Engineer: The target is a Psychrobacter phage tail assembly chaperone protein (E, or 41 or 14), possibly just one domain of it. The binder is an antibody Fv.

Target sequence: MSAEKETQSATTLCEFVKLPVGILVDGKRYHDIELTPITVGQSYAASMNARETDLQVLVDLATMTHVPALGRALTYDELDSASRQDGQRLEIARIALEKKEREQATKSA

Starting design: VH: EVTLKESGPALVKPTQTLTLTCTFSGFSLSAPLVVVGWIRQPPGKALEWLANISSTDIKVYNPSLKNRLTISKDTSKNQVVLTMTNMDPVDTATYYCARLYDSMFDVWGQGTMVTVSS VL: DIQMTQSPSSLSASVGDRVTITCLASEDISKFLAWYQQKPGKAPKLLIYAASNLFSGVPSRFSGSGSGTDYTLTISSLQPEDFATYYCQQSYRPPYTFGGGTKVEIK

Predicted starting complex, target first:
């Protein structure tokens, strides 16, 4: 049962994060975050809508960072305005997510 | 194929509590990023969002409904349940459940008509 | 709450006409806007998401545009099957709100 459920959800990995400060969106702070991997296509699509001065690493991180209470990913500006503490927590979560992705791939092999 | 279907009573009396069940297939509410929501539409009127529930049990309600709503899920049955208290004739509407994925309600149930009448 | 003002409330057009429907948000919604088509007795169907992205299976005569508070749905050449009511919806933040609808009638 666990293995079958893991196999069905294996194409969508996630890292759950509760942010200490919370991302500010229209005066409200959101603490509950789901990070998921993005494809090269998703990264490219996000980059095509980015400003010339936007940093690629933040474009990608915003695209990966979903807020369940909003039902969507963050915008670049919402992520860019995050507290340094929250930014560090998200980066740690991204690294953990990438490790899970590699481990799942080797486990399937 | 992803499908959702609403079930519940077609007729309720004023002050009663409405319980609606959304049964879905082709996706799991245990998967990341998946949200199921409820939307209603009074006859001949616009759509009104009611509530969402996420795979991580994050619940969001339309504040205009003054805590009349409760949303819950049973992941093992592929069901989401909406309860709405103190029904009134103005709540007469078609009630839809729909999947929210990445900012869009991409798949909708057929809807169930609920009439509130004495 | 973000209010969505949709216009016109109804219109009549001939097959082949270019039809434009507008949606104004009460505040900047950063292109988090969806368009739905609803036929009588049926559930809404998603047409456009993120203001301008065509949903899978939707005919290319449908297009969306806009930014900030002003958004537009365009049907480049109206077909008989396009007789329906169209709704915009902001997906920026809860409560998610819908426009009042635009009923498109074929002359």
């Amino acid at each position: 049962m666990s293995a079958e459920k893991e196999t069905q959800s294996a194409t969508t990995l996630c890292e759950f994060v509760k942010l200490p400060v919370g991302i500010l969106v229209d005066g409200k702070r959101y603490h509950d975050i789901e990070l998921t991997p993005i494809t090269v296509g998703q990264s490219y699509a996000a980059s095509m809508n980015a400003r010339e001065t936007d940093l690629q690493v933040l474009v990608d991180l915003a695209t990966m960072t979903h807020v369940p209470a909003l039902g969507r990913a963050l915008t670049y500006d919402e992520l860019d305005s995050a507290s340094r503490q929250d930014g560090q927590r998200l980066e740690i979560a991204r690294i953990a997510l990438e490790k899970k992705e590699r481990e799942q791939a080797t486990k399937s092999a | 194929e992803v499908t959702l279907k609403e079930s519940g009573p077609a007729l309720v009396k004023p002050t009663q509590t409405l319980t609606l069940t959304c049964t879905f297939s082709g996706f799991s509410l245990s998967a990341p990023l998946v949200v199921v929501g409820w939307i209603r539409q009074p006859p001949g009127k616009a759509l009104e969002w009611l509530a969402n529930i996420s795979s991580t049990d994050i619940k969001v309600y339309n504040p205009s409904l003054k805590n009349r709503l409760t949303i819950s899920k049973d992941t093992s049955k592929n069901q989401v349940v909406l309860t709405m208290t103190n029904m009134d004739p103005v709540d007469t509407a078609t009630y839809y459940c729909a999947r929210l994925y990445d900012s869009m309600f991409d798949v909708w149930g057929q809807g169930t008509m609920v009439t509130v009448s004495s | 709450d973000i209010q969505m003002t949709q216009s016109p409330s109804s219109l009549s057009a001939s097959v082949g006409d270019r039809v434009t429907i507008t949606c104004l948000a009460s505040e900047d919604i950063s292109k988090f806007l969806a368009w739905y088509q609803q036929k009588p007795g049926k559930a809404p169907k998603l047409l456009i998401y993120a203001a301008s992205n065509l949903f899978s299976g939707v005919p290319s005569r449908f297009s969306g545009s806009g930014s900030g508070t002003d958004y537009t749905l365009t049907i480049s050449s109206l077909q008989p099957e396009d007789f329906a009511t169209y709704y915009c919806q902001q997906s920026y933040r809860p409560p998610y709100t819908f426009g009042g609808g635009t009923k498109v009638e074929i002359k």

Where does the antibody sit?

Analyst: Across strands and loops of the target. All structures and binding outcomes here are predictions drawn from modelled interfaces, not measurements. H: and L: mark the antibody's heavy and light chains, target residues have no prefix, and numbering is sequential along each chain.

The heavy chain covers Cys14, Phe16, Glu34, His66 and Pro68, and makes a backbone hydrogen bond to Gly71. The light chain meets Asp26, Leu70, Arg72 and Thr75.

Engineer: What does leucine in place of H:Pro32 do?

Analyst: It is predicted to impair binding. In CDR-H1, leucine keeps proline's contacts with Thr12 and Cys14 and adds Phe16, but neighbouring H:Leu33 loses its backbone hydrogen bond to Glu34. Proline's rigid ring may hold the loop in shape for that bond. The starting design stays.

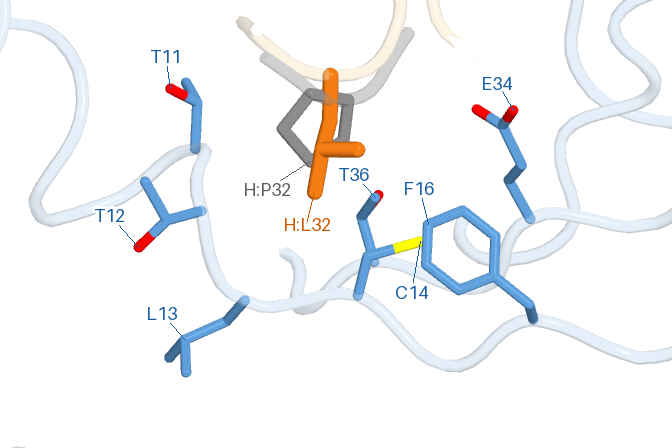
Leucine in place of H:Pro32 near Thr12, Cys14, Phe16 and Glu34, with the old side chain gray, the new one orange and target residues blue. Throughout, dashed lines are the polar contacts of just the one model drawn; some don't hold up in repeat predictions, and the text doesn't count them.

Engineer: And isoleucine in place of H:Val35?

Analyst: Predicted affinity rises. Valine at this CDR-H1 position makes no lasting contact with the target, whereas isoleucine rests against Pro68. Its extra carbon probably closes a small gap beside the nonpolar ring. This becomes the best design so far.

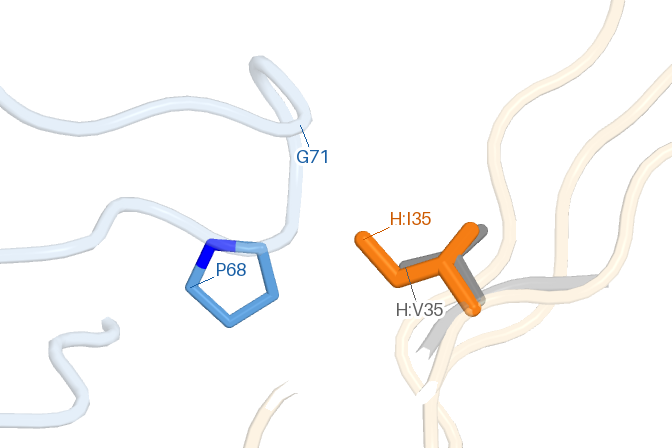
Isoleucine in place of H:Val35, with Pro68 and Gly71.

Engineer: What about tryptophan in place of H:Thr56?

Analyst: That variant is expected to be a stronger binder. Threonine, in CDR-H2, touches Phe16 and hydrogen-bonds to Glu34. Tryptophan does both while also lying against Cys14 and Glu34, and H:Ile58 now reaches Phe16. The broad ring plausibly covers more of this partly hydrophobic patch while still offering a hydrogen bond donor. It is carried forward with H:Ile35.

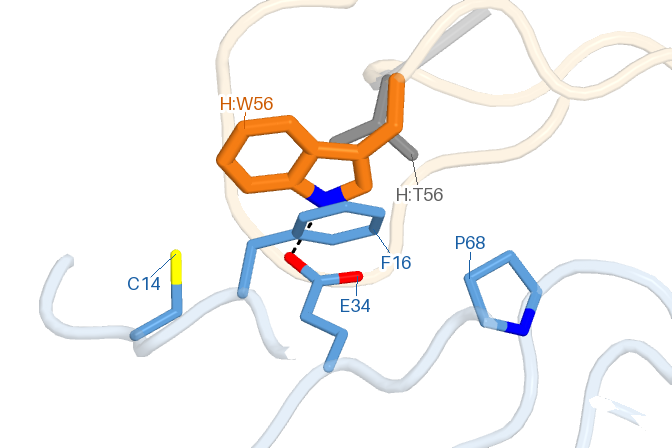
Tryptophan in place of H:Thr56, with Cys14, Phe16, Glu34 and Pro68.

Engineer: Suppose we combine glycine in place of H:Leu33, threonine in place of H:Trp56, alanine in place of H:Ser103 and arginine in place of H:Met104.

Analyst: The combination is predicted to be damaging. Glycine keeps the backbone bond to Glu34 but gives up leucine's packing against Glu34, Thr36 and His66. Threonine retains only Phe16 among tryptophan's partners, and H:Ile58 loses its own Phe16 contact. In CDR-H3, alanine preserves the backbone bond to Gly71, neither residue at H:104 engages the target steadily, and H:Asp102 gains a hydrogen bond to the Ala73 backbone.

Lost packing is a likely cause, though no single substitution can be blamed. None is kept.

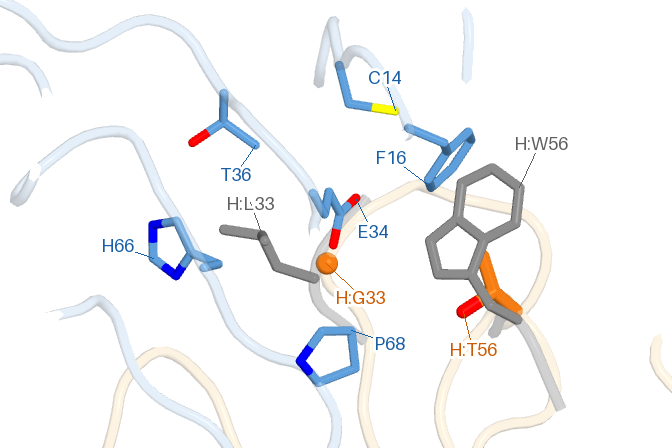
Threonine in place of H:Trp56 and glycine in place of H:Leu33, with Cys14, Phe16, Glu34, Thr36 and His66.

Engineer: How does lysine in place of H:Leu33 fare?

Analyst: It is predicted to be tolerated, with no clear gain. The backbone bond to Glu34 survives, and lysine still lies along Thr36 and His66, its long hydrocarbon stem presumably standing in for leucine. Packing against Glu34 goes, as does that of H:Asp102 against His66. The best design so far keeps leucine.

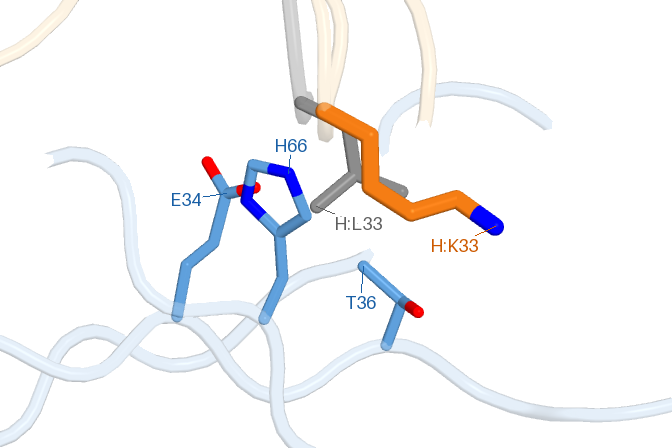
Lysine in place of H:Leu33, with Glu34, Thr36 and His66.

Engineer: Suppose we combine lysine in place of H:Leu33, arginine in place of H:Ser55, arginine in place of H:Met104 and valine in place of L:Arg93.

Analyst: This variant is predicted to bind more tightly. Lysine makes the contacts it made alone. In CDR-H2, H:Ser55 only grazes Glu34, and arginine brushes Thr12, Cys14 and Glu34 just as lightly. H:104 still has no regular partner. In CDR-L3, valine gives up arginine's salt bridge to Asp26 but stays against that residue and adds Leu70, while L:Tyr92 gains Val25 and Asp26.

Closer light-chain packing may outweigh the salt bridge, and positive charge on the heavy chain may suit nearby acidic target residues. Lysine alone changes little, and the other substitutions are not isolated, so the credit belongs to the set. All four enter the best design so far.

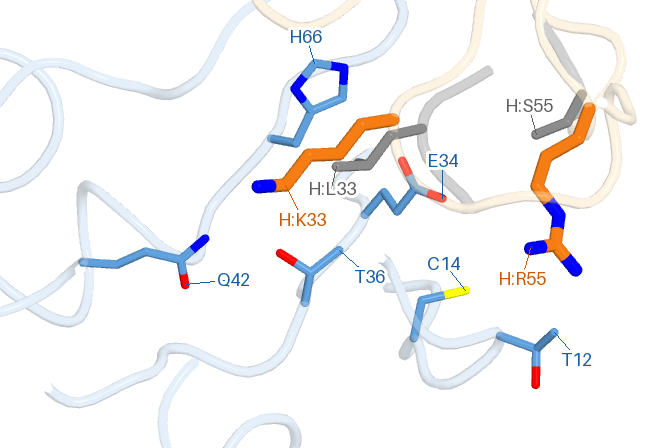
Lysine in place of H:Leu33 and arginine in place of H:Ser55, with Thr12, Cys14, Glu34, Thr36 and His66.

Engineer: What happens with leucine in place of L:Tyr96?

Analyst: Predicted affinity holds about level. This CDR-L3 tyrosine hydrogen-bonds to the Leu70 backbone. Leucine has no hydroxyl and makes no persistent contact, and L:Pro94 also loses its packing against Leu70. The contacts don't explain why these losses cost so little. Tyrosine stays.

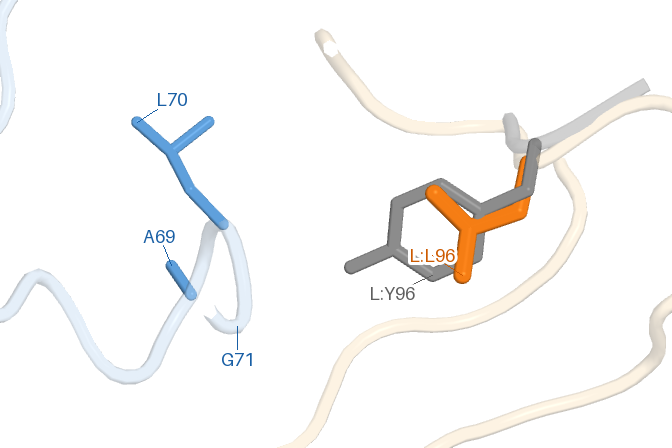
Leucine in place of L:Tyr96, with Ala69, Leu70 and Gly71.

Engineer: And asparagine in place of H:Lys33?

Analyst: Binding is expected to be much the same. Asparagine keeps the backbone bond to Glu34 and the His66 contact, and exchanges packing against Thr36 for hydrogen bonds to Thr36 and Glu34. Elsewhere, H:Pro32 reaches Thr36 and H:Asp102 bonds to the Ala73 backbone. The new bonds may only repay the cost of taking polar groups out of water. Lysine remains.

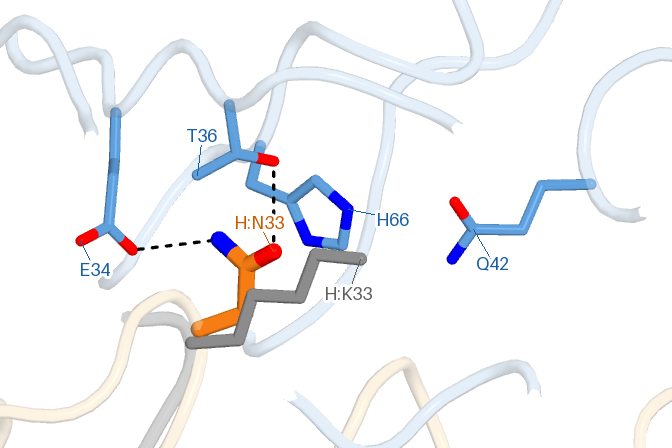
Asparagine in place of H:Lys33, with Glu34, Thr36, Gln42 and His66.

Engineer: What of lysine in place of H:Arg104?

Analyst: The substitution is predicted to be neutral. Both side chains are positive, and neither has a stable target contact from this CDR-H3 position, so the target probably sees little difference. Arginine is retained.

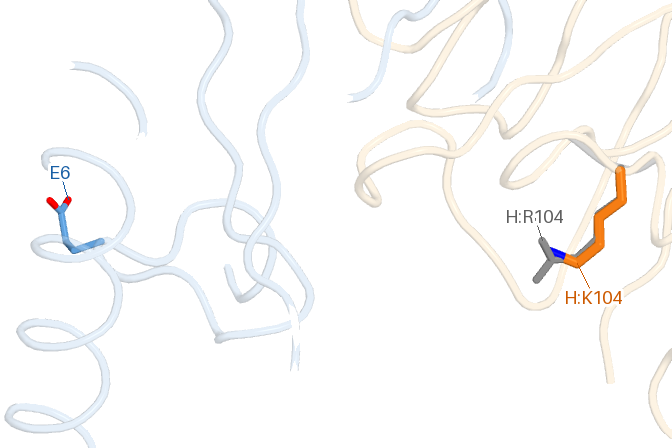
Lysine in place of H:Arg104, with Glu6.

Engineer: How about leucine in place of L:Phe55?

Analyst: It is predicted to be tolerated. Neither residue at this CDR-L2 position holds on to the target. In the other chain, H:Pro32 loses contact with Cys14, at no evident cost. The best design so far is unchanged.

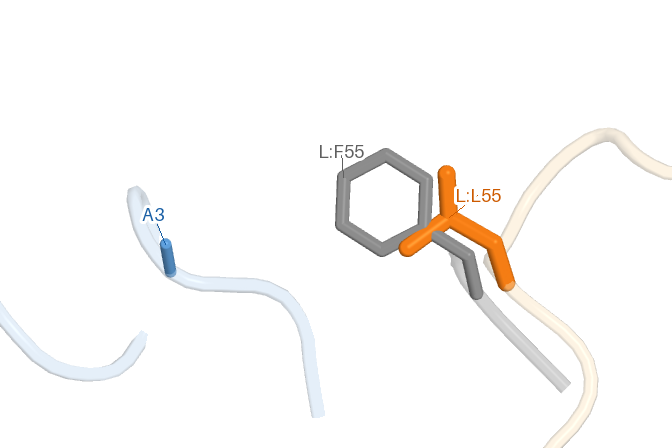
Leucine in place of L:Phe55, with Ala3.

Engineer: What does tyrosine in place of H:Trp56 do?

Analyst: The variant is expected to bind about equally well. Tyrosine keeps the packing against Phe16 and Glu34 and the hydrogen bond to Glu34, while trading Cys14 for Pro68. That suggests either aromatic ring with a hydrogen bond donor can serve here. Tryptophan stays.

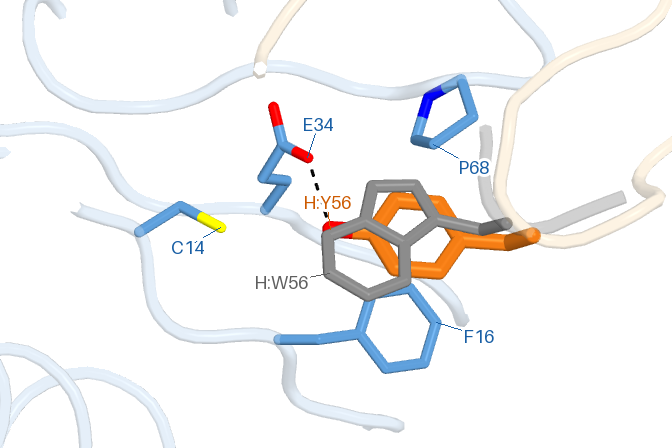
Tyrosine in place of H:Trp56, with Cys14, Phe16, Glu34 and Pro68.

Engineer: And tyrosine in place of H:Arg55?

Analyst: Predicted affinity hardly moves. Arginine's glancing contacts with Thr12, Cys14 and Glu34 disappear, and tyrosine forms nothing steady in return. A positive charge here therefore seems dispensable, although the best design so far keeps it.

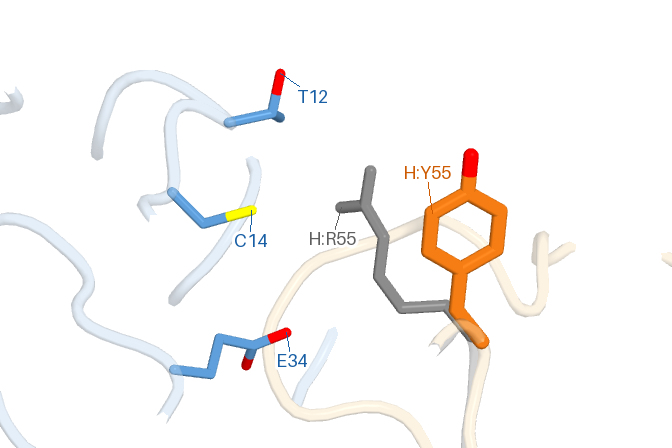
Tyrosine in place of H:Arg55, with Thr12, Cys14 and Glu34.

Engineer: What about serine in place of H:Val60?

Analyst: No real change in binding is predicted. Valine, in CDR-H2, leans on Ala69, whereas serine hydrogen-bonds to that residue's backbone. A polar contact apparently compensates for a small nonpolar one. Valine is kept.

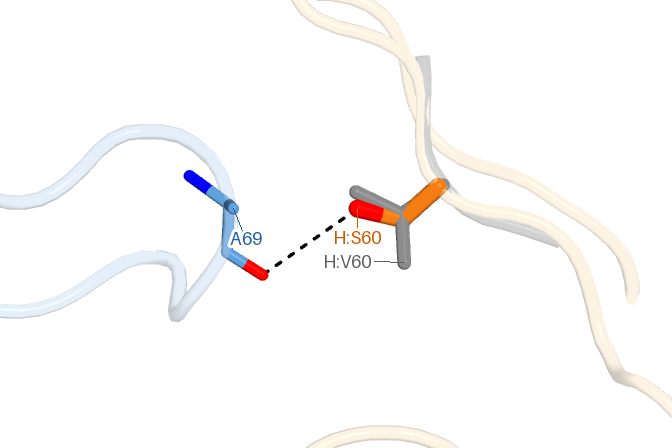
Serine in place of H:Val60, with Ala69.

Engineer: How does glutamine in place of L:Phe55 fare?

Analyst: It is predicted to be tolerated, without benefit. Like phenylalanine and leucine, glutamine finds no consistent target partner, which probably explains why aromatic, aliphatic and polar side chains fare alike here. Phenylalanine remains.

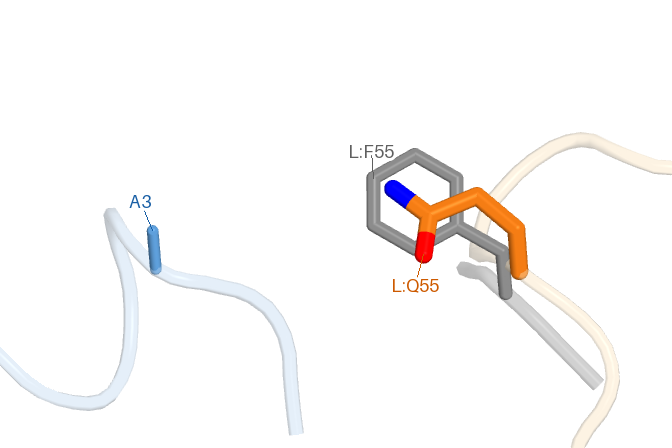
Glutamine in place of L:Phe55, with Ala3.

Engineer: Suppose we combine valine in place of H:Ile35, threonine in place of H:Trp56, glycine in place of H:Asp102 and arginine in place of L:Val93.

Analyst: Predicted affinity falls sharply. Valine only skims Pro68, where isoleucine sits firmly. Threonine keeps Phe16 but loses Cys14 and Glu34, hydrogen bond included. Of aspartate's faint contacts with His66, Gly71, Arg72 and Ala73, glycine retains just Gly71. L:Arg93 recovers the salt bridge to Asp26 but loses Leu70. Neighbours loosen too: H:Pro32 leaves Cys14, H:Ile58 leaves Phe16 and L:Tyr92 leaves Val25, although H:Arg55 gains a salt bridge to Glu34.

The salt bridges apparently cannot offset so much lost packing, and glycine may also make CDR-H3 more flexible. The individual effects cannot be separated, and none of these substitutions is kept.

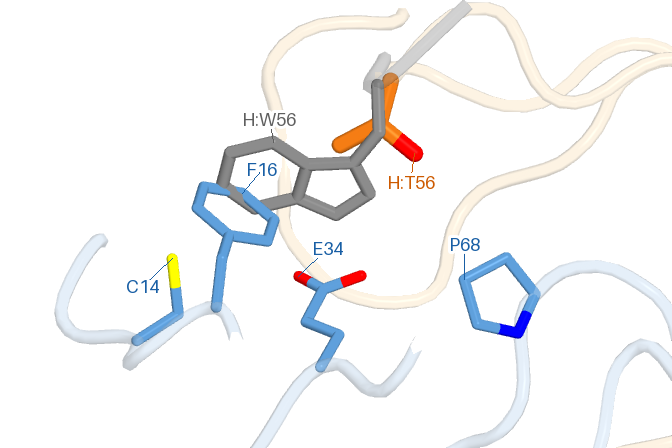
Threonine in place of H:Trp56, with Cys14, Phe16, Glu34 and Pro68.

Engineer: Which design is best overall?

Analyst: The one that carries H:Lys33, H:Ile35, H:Arg55, H:Trp56, H:Arg104 and L:Val93. It is predicted to bind far more tightly than the starting design, and its interface is modelled with confidence.

Final design: VH: EVTLKESGPALVKPTQTLTLTCTFSGFSLSAPKVIVGWIRQPPGKALEWLANISRWDIKVYNPSLKNRLTISKDTSKNQVVLTMTNMDPVDTATYYCARLYDSRFDVWGQGTMVTVSS VL: DIQMTQSPSSLSASVGDRVTITCLASEDISKFLAWYQQKPGKAPKLLIYAASNLFSGVPSRFSGSGSGTDYTLTISSLQPEDFATYYCQQSYVPPYTFGGGTKVEIK

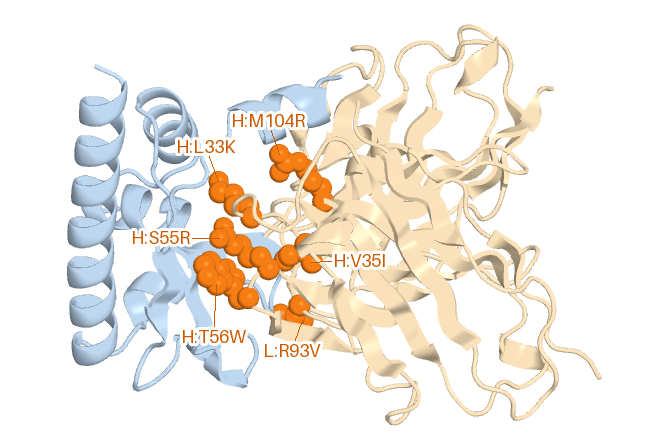
The whole final complex, with the target pale blue, the binder pale orange and side chains that differ from the start as orange spheres.

Engineer: So what does this target want from a binder?

Analyst: The predictions favor close packing around hydrogen bonds to Glu34 and the Leu70 to Arg72 stretch. The clearest preferences are isoleucine at H:35, to reach Pro68, and tryptophan or tyrosine at H:56, to cover Phe16 and bond to Glu34. Proline is favored over leucine at H:32. At H:33, leucine, lysine and asparagine all engage Thr36 and His66 while the backbone holds Glu34. Valine at L:93, against Asp26 and Leu70, is favored only as part of a combination.

The modelled interface also rests on nonpolar H:Ile58 against Phe16, Asp32, Pro68 and Ala69, the H:Ser103 backbone bond to Gly71, and aromatic L:Phe32 and L:Tyr92 against Arg72. H:Val2 and H:Tyr101 meet Glu4 and Glu6 respectively. No variant isolates these positions. There is more evident freedom at H:55, H:60, L:55 and L:96, and either arginine or lysine serves at H:104.

The predictions argue against disturbing the backbone bond to Glu34, shrinking several packing side chains together, or giving up close fit for salt bridges.